# Designing a nanobody against a DUF2249 domain-containing protein from Roseateles

Target, a DUF2249 domain-containing protein from Roseateles (possibly one domain of it): MAELCLQGLDDCAAHERLLARFDALPLGHSLDLLAADDPQPLFFQLASARPGQFDWRYLEQGPTLWRVRLLRLAEAPPRPCQESCPCSLRGDR
Starting nanobody, with residues numbered in order along the chain: QVQLVESGGGLVQAGDSLRLSCAASGLLSRIYQVGWFRQAPGREREFVASINNGGRTKYGTDSVKGRFAISRDNAKNTMYLQMNSLKPEDTAVYYCAAASLTAGRLGPVYWGQGTQVTVSS

Here is the predicted structure of the unmutated complex.
Amino acid sequence: MAELCLQGLDDCAAHERLLARFDALPLGHSLDLLAADDPQPLFFQLASARPGQFDWRYLEQGPTLWRVRLLRLAEAPPRPCQESCPCSLRGDR
Amino acid sequence: QVQLVESGGGLVQAGDSLRLSCAASGLLSRIYQVGWFRQAPGREREFVASINNGGRTKYGTDSVKGRFAISRDNAKNTMYLQMNSLKPEDTAVYYCAAASLTAGRLGPVYWGQGTQVTVSS
Repeated sequence: MAELCLQGLDDCAAHERLLARFDALPLGHSLDLLAADDPQPLFFQLASARPGQFDWRYLEQGPTLWRVRLLRLAEAPPRPCQESCPCSLRGDR
Repeated sequence: QVQLVESGGGLVQAGDSLRLSCAASGLLSRIYQVGWFRQAPGREREFVASINNGGRTKYGTDSVKGRFAISRDNAKNTMYLQMNSLKPEDTAVYYCAAASLTAGRLGPVYWGQGTQVTVSS
């Protein structure tokens, strides 16, 4: 199981590492995030950077260990952003 | 399905305060996490603030920390962004976002349509 430990990382390092590790995941594969506190701020940051591309599921919810299973979706559903905001503009791909 | 509508934007002068509201239809009390984002012309959408169901807040940049305050009022199905000491660089369209937690799963994200904030010098 692929894991990313967030303990000891500041917010900038955690976000950069998460994006790098997420983008390297094969489609349909998972990455477990491990943290000493709730990593919920990273959820919104990833949702903004990679909209519709992942599933976020808490497997452990503290108090001393938080574990999130982050699944890279094999295919994102079609989005209405083609009308005025194409999805590709948000992903920088 | 949650629908979010932002309001409270407008044209203000540098140094002014402004309070944005995000009214949710339906299920705000089931929303685990709410947040605000902003997008200036020609720039990518930027994270501003979030608050979870336990009241824990996070702010995106040092420039907003200490000036902006996110809050939520589940009884009124509304979330707020209080913006103090506004600067011209805060000019953007502000979007609210929400995610629910169901059986340990967070998401999907619901986005509002945006409200314009313009800060003149």

Every structure and binding effect described here is computed, not measured, and may prove wrong.

## 1. Tyr32 to Arg and Arg105 to Gly

Problem: The parent, meaning the best design so far, is here the starting nanobody. One edit puts Arg at Tyr32 in CDR1, and the other puts Gly at Arg105 in CDR3. How does the pair fare?

Solution: This variant is expected to be a far weaker binder, so the parent stays. In the parent, Tyr32 hydrogen-bonds to the target's Asp38 and packs against its Tyr58, while Arg105 forms a salt bridge with the target's Asp55. The variant has no dependable predicted placement, so its new contacts can't be read. Losing the positive charge opposite Asp55 probably hurts, but the two edits can't be separated.

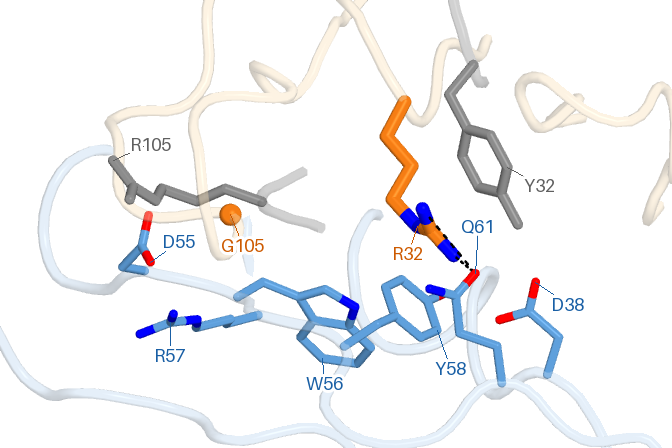
Tyr32 to Arg and Arg105 to Gly, with the old side chains in gray, the new ones in orange and the target's Asp38, Asp55, Trp56, Arg57, Tyr58 and Gln61 in blue. Throughout, dashed lines are the polar contacts of just the one model drawn; the discussion ignores those that don't recur across predictions.

## 2. Gln33 to Trp and Arg56 to Lys

Problem: Gln33 in CDR1 becomes Trp, a large aromatic residue, and Arg56 in CDR2 becomes Lys, which keeps the positive charge. What changes?

Solution: Almost nothing: the calculation rates this variant level with the parent, which stays. Trp33 still packs on the target's Gln40 and Phe44 and still hydrogen-bonds to Gln40, though no longer to its backbone. Lys56 keeps the salt bridge that Arg56 makes with the target's Asp37. The likely reason for the tie is that both replacements preserve most of the old chemistry.

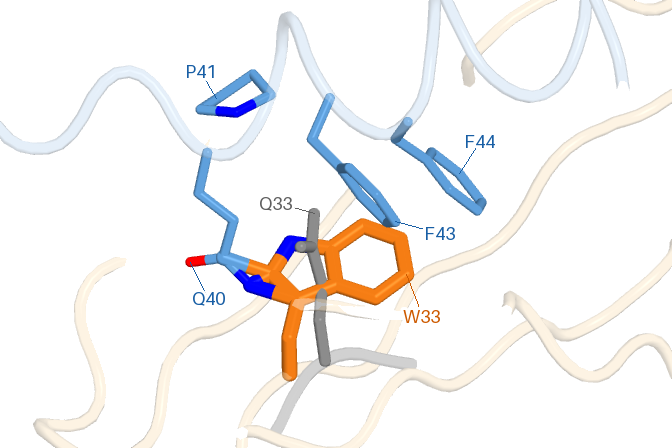
Gln33 to Trp, shown with the target's Gln40, Pro41, Phe43 and Phe44.

## 3. Ala103 to Gly

Problem: Ala103 lies in CDR3. What happens when its methyl group is removed?

Solution: The predicted binding is about the same, and the edit is not kept. Neither Ala103 nor Gly103 has a lasting contact with the target, which fits the lack of effect.

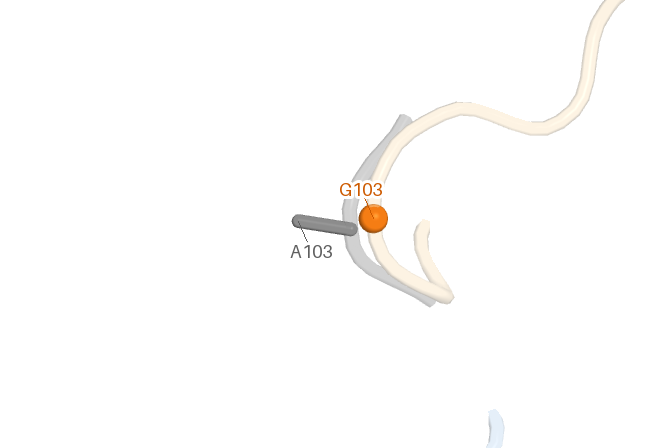
Ala103 to Gly, with no target residue close enough to be drawn.

## 4. Val34 to Tyr and Arg105 to Glu

Problem: Val34 in CDR1 becomes the larger Tyr, and Arg105 in CDR3 becomes Glu, which reverses its charge. Does the parent gain or lose?

Solution: It loses heavily; the variant is strongly disfavored by the calculation and is dropped. In the parent, Val34 only grazes the target's Phe44, while Arg105 packs on Asp55 and pairs with its charge. The model again finds no trustworthy placement. Glu105 would set a negative charge against the negative Asp55, a plausible cause, although Tyr34 may share the blame.

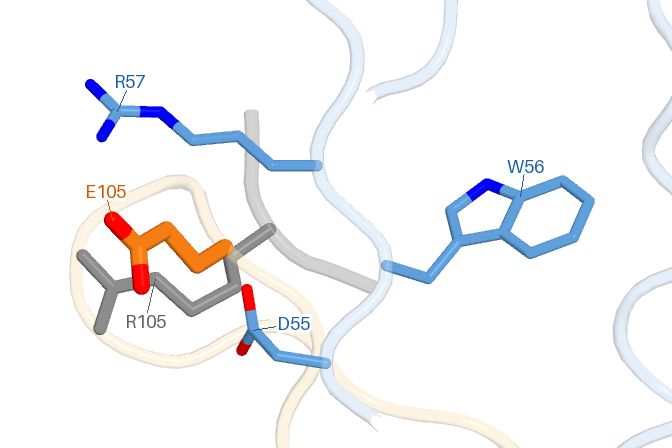
Arg105 to Glu, the variant laid onto the earlier design's pose, with the target's Asp55, Trp56 and Arg57.

## 5. Ala99 to Gly

Problem: Ala99 is another small CDR3 residue. What does trimming it to Gly do?

Solution: This variant is expected to be a far weaker binder, and the parent stays. Ala99 packs on the target's Phe43, whereas the Gly99 variant has no reliable predicted pose. Since this edit stands alone, the loss belongs to it. The missing methyl group probably costs nonpolar contact with Phe43, and the added backbone flexibility of Gly may also matter.

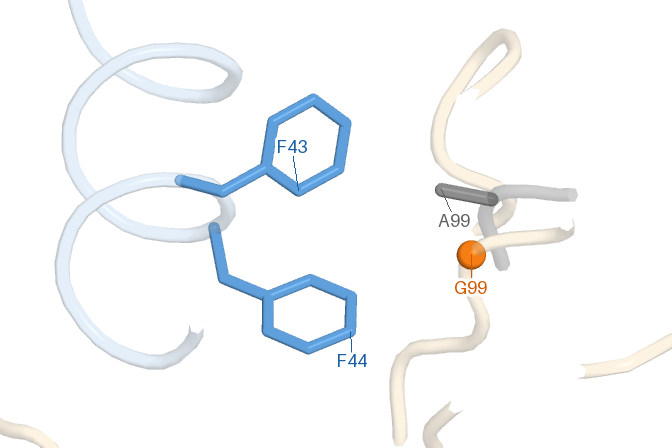
Ala99 to Gly, shown with the target's Phe43 and Phe44.

## 6. Leu28 to Thr and Arg56 to Asn

Problem: In CDR1, Leu28 becomes the more polar Thr. In CDR2, Arg56 becomes Asn and gives up its charge. Is the pair a gain?

Solution: Yes, the calculation favors this variant, and both edits carry forward into a new parent. Arg56 had a salt bridge with the target's Asp37. Asn56 instead hydrogen-bonds through its backbone to the target's Gln40, and the binder's Lys58 takes over the pairing with Asp37. The interface thus seems to keep its charge match while adding a hydrogen bond. Residue 28 has no steady target contact before or after, but its share was not tested separately.

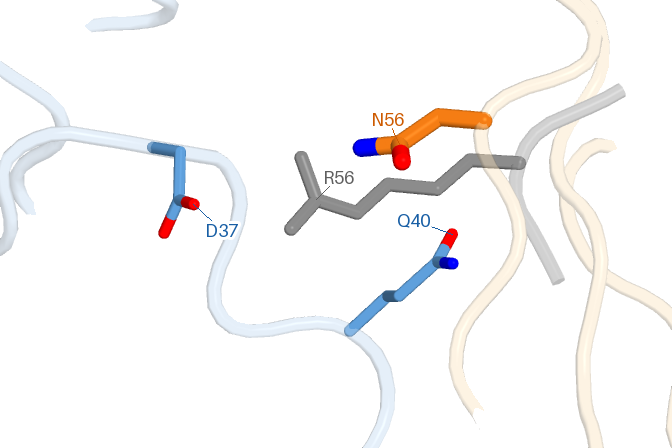
Arg56 to Asn, shown with the target's Asp37 and Gln40.

## 7. Arg30 to Ser

Problem: Arg30 in CDR1 becomes the small, uncharged Ser. Does losing this charge matter?

Solution: Not noticeably; the variant is predicted to bind about as well as the parent, which is retained. Neither side chain holds a steady contact with the target, so there is little here for the edit to disturb.

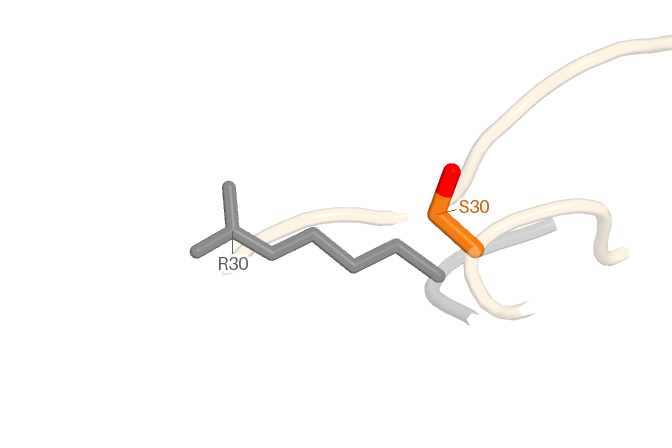
Arg30 to Ser, with no target residue close enough to be drawn.

## 8. Leu106 to Ala and Val109 to Pro

Problem: Two nonpolar CDR3 residues change at once: Leu106 shrinks to Ala, and Val109 becomes Pro. What is the result?

Solution: The variant comes out roughly equal to the parent, and neither edit is adopted. Ala106 still packs on the target's Phe43 and Trp56 and keeps the backbone pairing with Trp56, but no longer packs on Tyr58. Pro109 still packs on Phe43, Phe44 and Ala47. Elsewhere, Gln33 loses its hydrogen bond to the backbone of Gln40, and Ser50 its packing on Phe44. Those losses would suggest a weaker binder, so the contacts don't fully explain the tie.

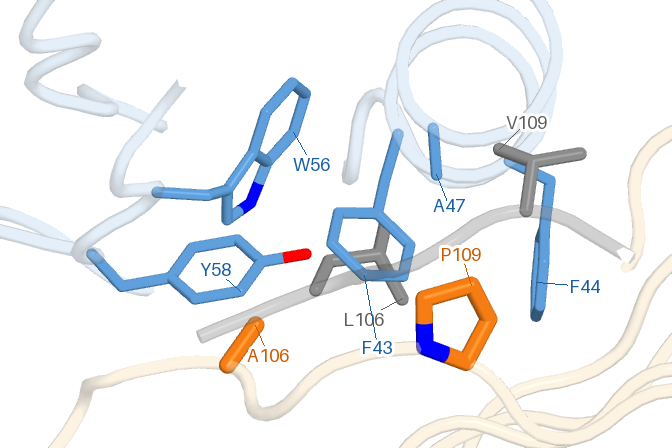
Leu106 to Ala and Val109 to Pro, shown with the target's Phe43, Phe44, Ala47, Trp56 and Tyr58.

## 9. Thr57 to Ala

Problem: Thr57 sits in CDR2 between Asn56 and Lys58. What if it loses its hydroxyl group and becomes Ala?

Solution: The variant is expected to be a stronger binder, and Ala57 joins the parent. Thr57 had only a marginal contact with the target's Gln40, and Ala57 has none that lasts. Nearby, Gln33 gains a hydrogen bond to Gln40, while Phe37 stops packing on the target's Gln45. The gain may come through that indirect hydrogen bond, but the contacts offer only a thin explanation.

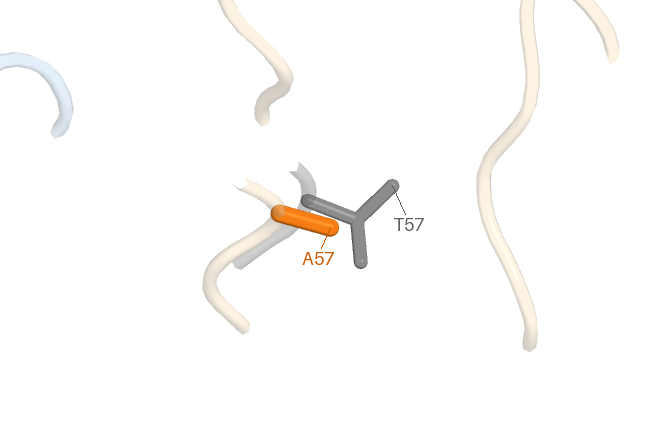
Thr57 to Ala, with no target residue close enough to be drawn.

## 10. Asn56 to Ser and Val109 to Ile

Problem: Asn56, now part of the parent, becomes the shorter Ser, while Val109 in CDR3 grows to Ile. Do they help?

Solution: No, this variant is disfavored by the calculation, and the parent stands. Ser56 keeps the backbone hydrogen bond to the target's Gln40 but loses the second one that Asn56 made. Gln33 and Ser50 each lose a hydrogen bond to Gln40 too. Ile109 packs on Phe43 and Phe44 just as Val109 did. The weaker hydrogen bonding around Gln40 is a likely reason, though neither edit can be blamed alone.

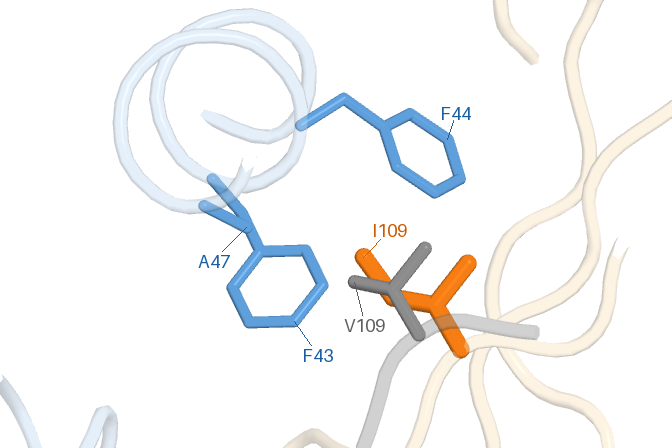
Val109 to Ile, shown with the target's Phe43, Phe44 and Ala47.

## 11. Tyr32 to Gln and Asn56 to Asp

Problem: Tyr32 in CDR1 becomes Gln, losing its aromatic ring, and Asn56 in CDR2 becomes the negatively charged Asp. What follows?

Solution: A weaker binder is expected, so neither edit is kept. Gln32 makes no steady contact, where Tyr32 bonded to the target's Asp38 and packed on Asp38 and Tyr58. Asp56 keeps only its backbone hydrogen bond to Gln40. Gln33 swaps its bonds to Gln40 for new ones to Asp38 and Tyr58, and Arg105 stops packing on the target's Arg57. Loss of the aromatic ring probably contributes, but the edits came together.

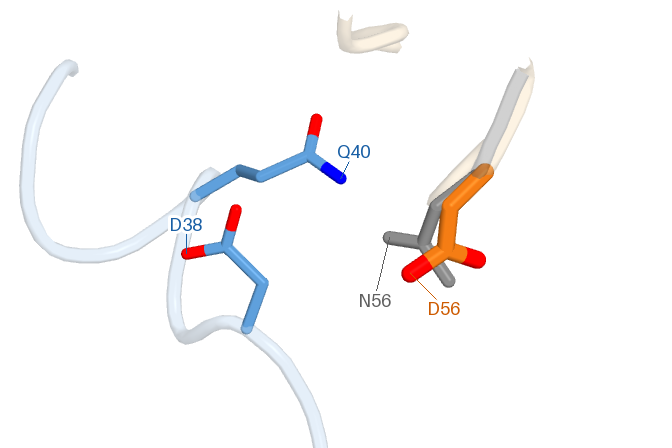
Asn56 to Asp, the old binder laid onto the new pose, with the target's Asp38 and Gln40.

## 12. Gln33 to Leu and Leu106 to Met

Problem: Gln33 in CDR1 becomes Leu, trading polarity for a nonpolar side chain. Leu106 in CDR3 becomes Met, also nonpolar. Is the trade worthwhile?

Solution: It is favored by the calculation, and both edits enter the parent. Leu33 gives up the hydrogen bonds to the target's Gln40 but packs on Gln40, Phe43 and Phe44, where Gln33 did not reach Phe43. Met106 repeats the contacts of Leu106 with Phe43, Trp56 and Tyr58, and Lys58 now packs on Gln40. A nonpolar residue beside two Phe rings is a reasonable explanation, though this pair alone doesn't prove it.

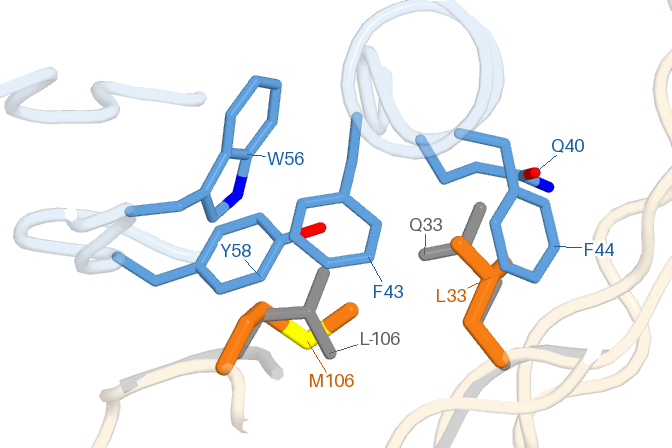
Gln33 to Leu and Leu106 to Met, the old binder laid onto the new pose, with the target's Gln40, Phe43, Phe44, Trp56 and Tyr58.

## 13. Ile51 to Trp and Gly107 to Ala

Problem: Both edits add bulk: Ile51 in CDR2 becomes Trp, and Gly107 in CDR3 becomes Ala. Can the interface absorb it?

Solution: Apparently not; this variant is expected to be a far weaker binder, and the parent remains. Both positions only skim the target, at Gln40 and Phe43, before and after. Yet the whole predicted pose moves: Tyr32 loses its contacts with Asp38 and Tyr58, and Leu33 its packing on Gln40. New packing by Val34 and Phe37 doesn't make up for this. The extra bulk may force the shift, but which edit does so is unknown.

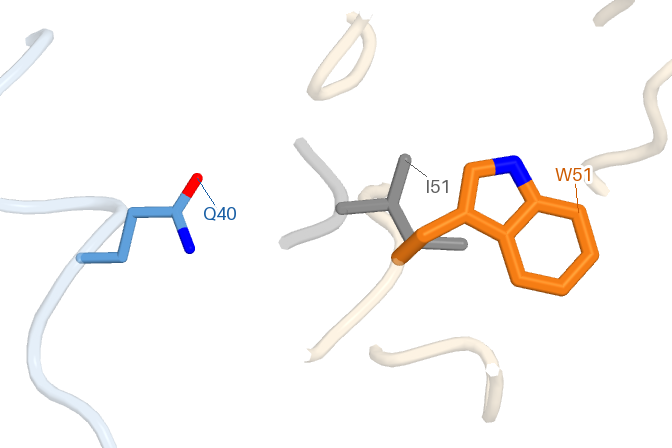
Ile51 to Trp, shown with the target's Gln40.

## 14. Asn56 to Ser and Met106 to Leu

Problem: Asn56 again becomes Ser, this time while Met106 returns to Leu. How does this compare with the parent?

Solution: The two are predicted to be about equal, so the parent keeps Asn56 and Met106. Here Ser56 retains both hydrogen bonds to the target's Gln40, and Leu106 retains every contact of Met106. Ile51 and Asn52 gain contacts with Gln40, while Trp111 loses its packing on the target's Ser48. Similar contacts plausibly give similar binding.

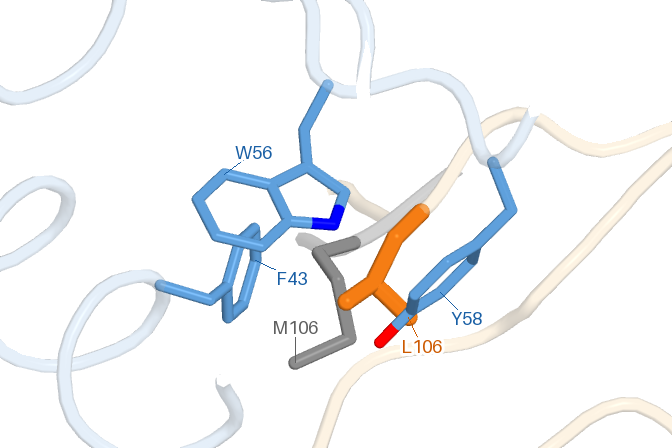
Met106 to Leu, shown with the target's Phe43, Trp56 and Tyr58.

## 15. Tyr32 to Ile and Leu33 to Gln

Problem: In CDR1, Tyr32 becomes the nonpolar Ile, and Leu33 goes back to Gln. What does the swap do?

Solution: The calculation strongly disfavors it, and the parent is unchanged. Ile32 has no lasting contact in place of Tyr32's hydrogen bond to Asp38 and packing on Tyr58. Gln33 loses the packing on the target's Phe43. The pose shifts, and Asn56 and Lys58 lose contacts with Gln40. Ile can't replace the hydroxyl or the ring of Tyr, which probably matters, but Gln33 may add to the loss.

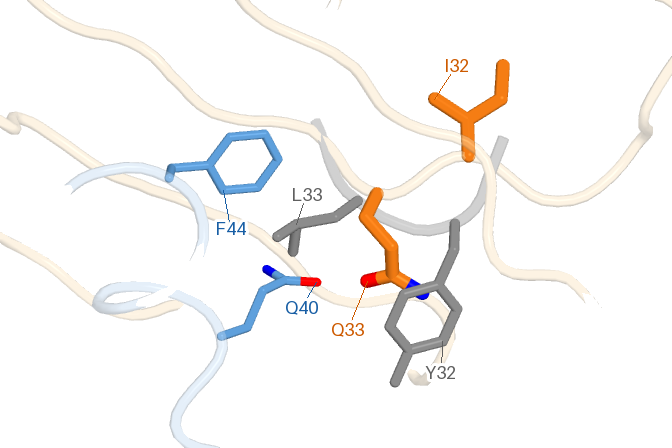
Leu33 to Gln and Tyr32 to Ile, the old binder laid onto the new pose, with the target's Gln40 and Phe44.

## 16. Gly35 to Thr

Problem: Gly35, at the end of CDR1, has no side chain. What happens when Thr supplies one?

Solution: A weaker binder is expected, and Gly35 stays. Thr35 does pack on the target's Phe44, which Gly35 barely met, and Ala99 and Trp111 also gain packing there. But Phe47 and Ser50 lose theirs on Phe44, and Phe37 loses its contact with Ser48. The added bulk probably disturbs neighbors that were already well placed.

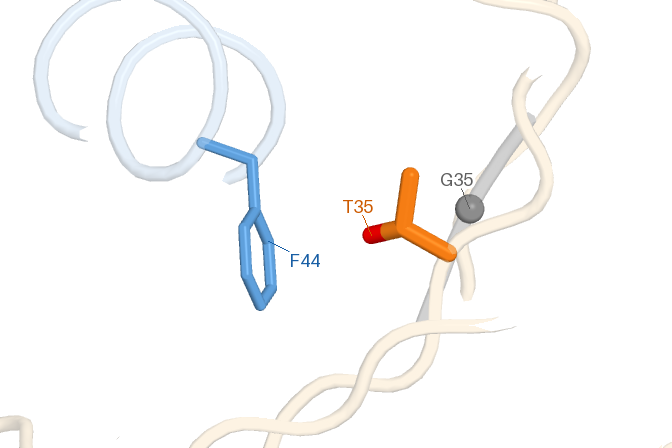
Gly35 to Thr, shown with the target's Phe44.

## 17. Lys58 to Arg and Gly104 to Arg

Problem: Lys58 in CDR2 becomes Arg, keeping its charge, and Gly104 in CDR3 becomes the long, charged Arg. What is the effect?

Solution: No clear change is predicted, and neither edit is taken up. Arg58 trades the salt bridge with the target's Asp37 for a hydrogen bond to the backbone of Asp38, and still packs on Gln40 and Pro41. Arg104 keeps the backbone pairing with Tyr58. Phe37 and Trp111 lose packing on Ser48, and Phe47 on Gln45, at no evident cost. Arg58's substitute bond may help keep the balance.

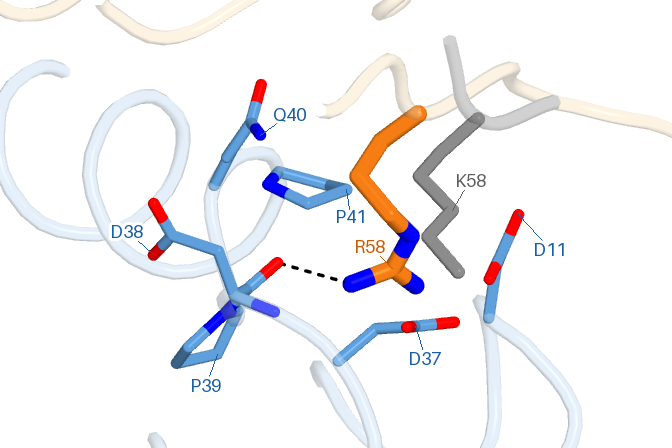
Lys58 to Arg, shown with the target's Asp11, Asp37, Asp38, Pro39, Gln40 and Pro41.

## 18. Ile51 to Val and Ala99 to Asn

Problem: Ile51 in CDR2 shortens to Val, and Ala99 in CDR3 becomes the larger, polar Asn. Does either suit the site?

Solution: Together they are expected to give a weaker binder, so the parent holds. Val51 gains a backbone hydrogen bond to the target's Gln40, and Asn99 still packs on Phe43. Phe37, Phe47 and Trp111 lose the same contacts as in the Arg58 and Arg104 variant, which came out even, so those losses alone don't explain the result. A polar group against Phe43 is a possible cause.

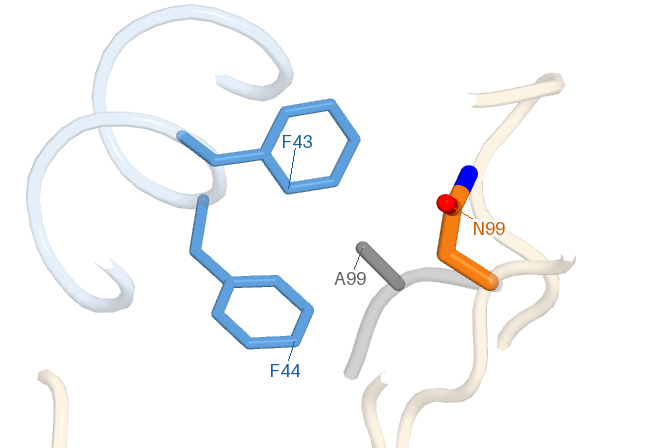
Ala99 to Asn, shown with the target's Phe43 and Phe44.

## The best design

The best design is the parent reached with Leu33 and Met106. It differs from the start by Leu28 to Thr, Gln33 to Leu, Arg56 to Asn, Thr57 to Ala and Leu106 to Met, and is predicted to bind far more strongly.

Final nanobody: QVQLVESGGGLVQAGDSLRLSCAASGLTSRIYLVGWFRQAPGREREFVASINNGGNAKYGTDSVKGRFAISRDNAKNTMYLQMNSLKPEDTAVYYCAAASLTAGRMGPVYWGQGTQVTVSS

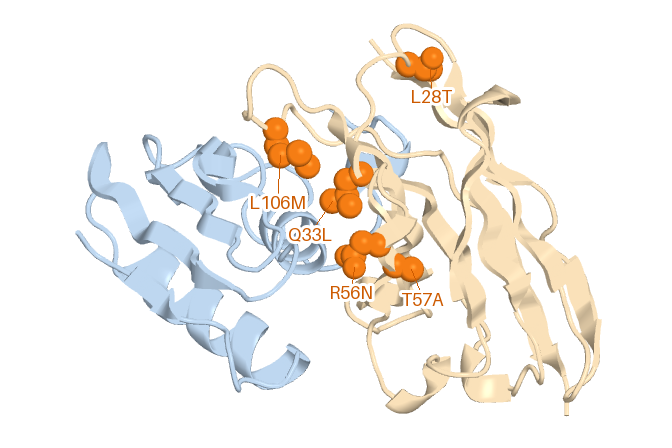
The whole final complex, with the target in pale blue, the binder in pale orange and the side chains that differ from the start as orange spheres.

## What this target wants from a binder

The predictions favor a nonpolar center flanked by polar and charged contacts. At the center are the target's Phe43 and Phe44. Leu33 packs on both, and Ala99 fits against Phe43. Position 99 wants a small nonpolar side chain: Gly is predicted to be much worse, and Asn looks unfavorable, though it was tried only alongside another edit. Position 106 accepts Leu or Met equally well as far as these variants show, and even Ala was tolerated in a pair.

At the edges, Tyr32 offers both a ring for Tyr58 and a hydrogen bond to Asp38; every variant that replaced it fared worse, always with a second edit present. Arg105 faces Asp55, and both variants that removed its positive charge fell far behind, again in pairs. Position 58 wants a positive charge near Asp37 and Asp38, from Lys or Arg. Position 56 does well with a small polar residue that hydrogen-bonds to Gln40: Asn is the safe choice, Ser gave mixed results, and Asp came with a loss.

What to avoid is added bulk where the binder fits closely. Thr at Gly35 is predicted to weaken binding, and Trp at Ile51 came with a large loss, though Gly107 changed too. Edits at positions with no steady contact, such as Arg30 and Ala103, changed little, but Thr57 to Ala shows that a residue at the margin can still matter.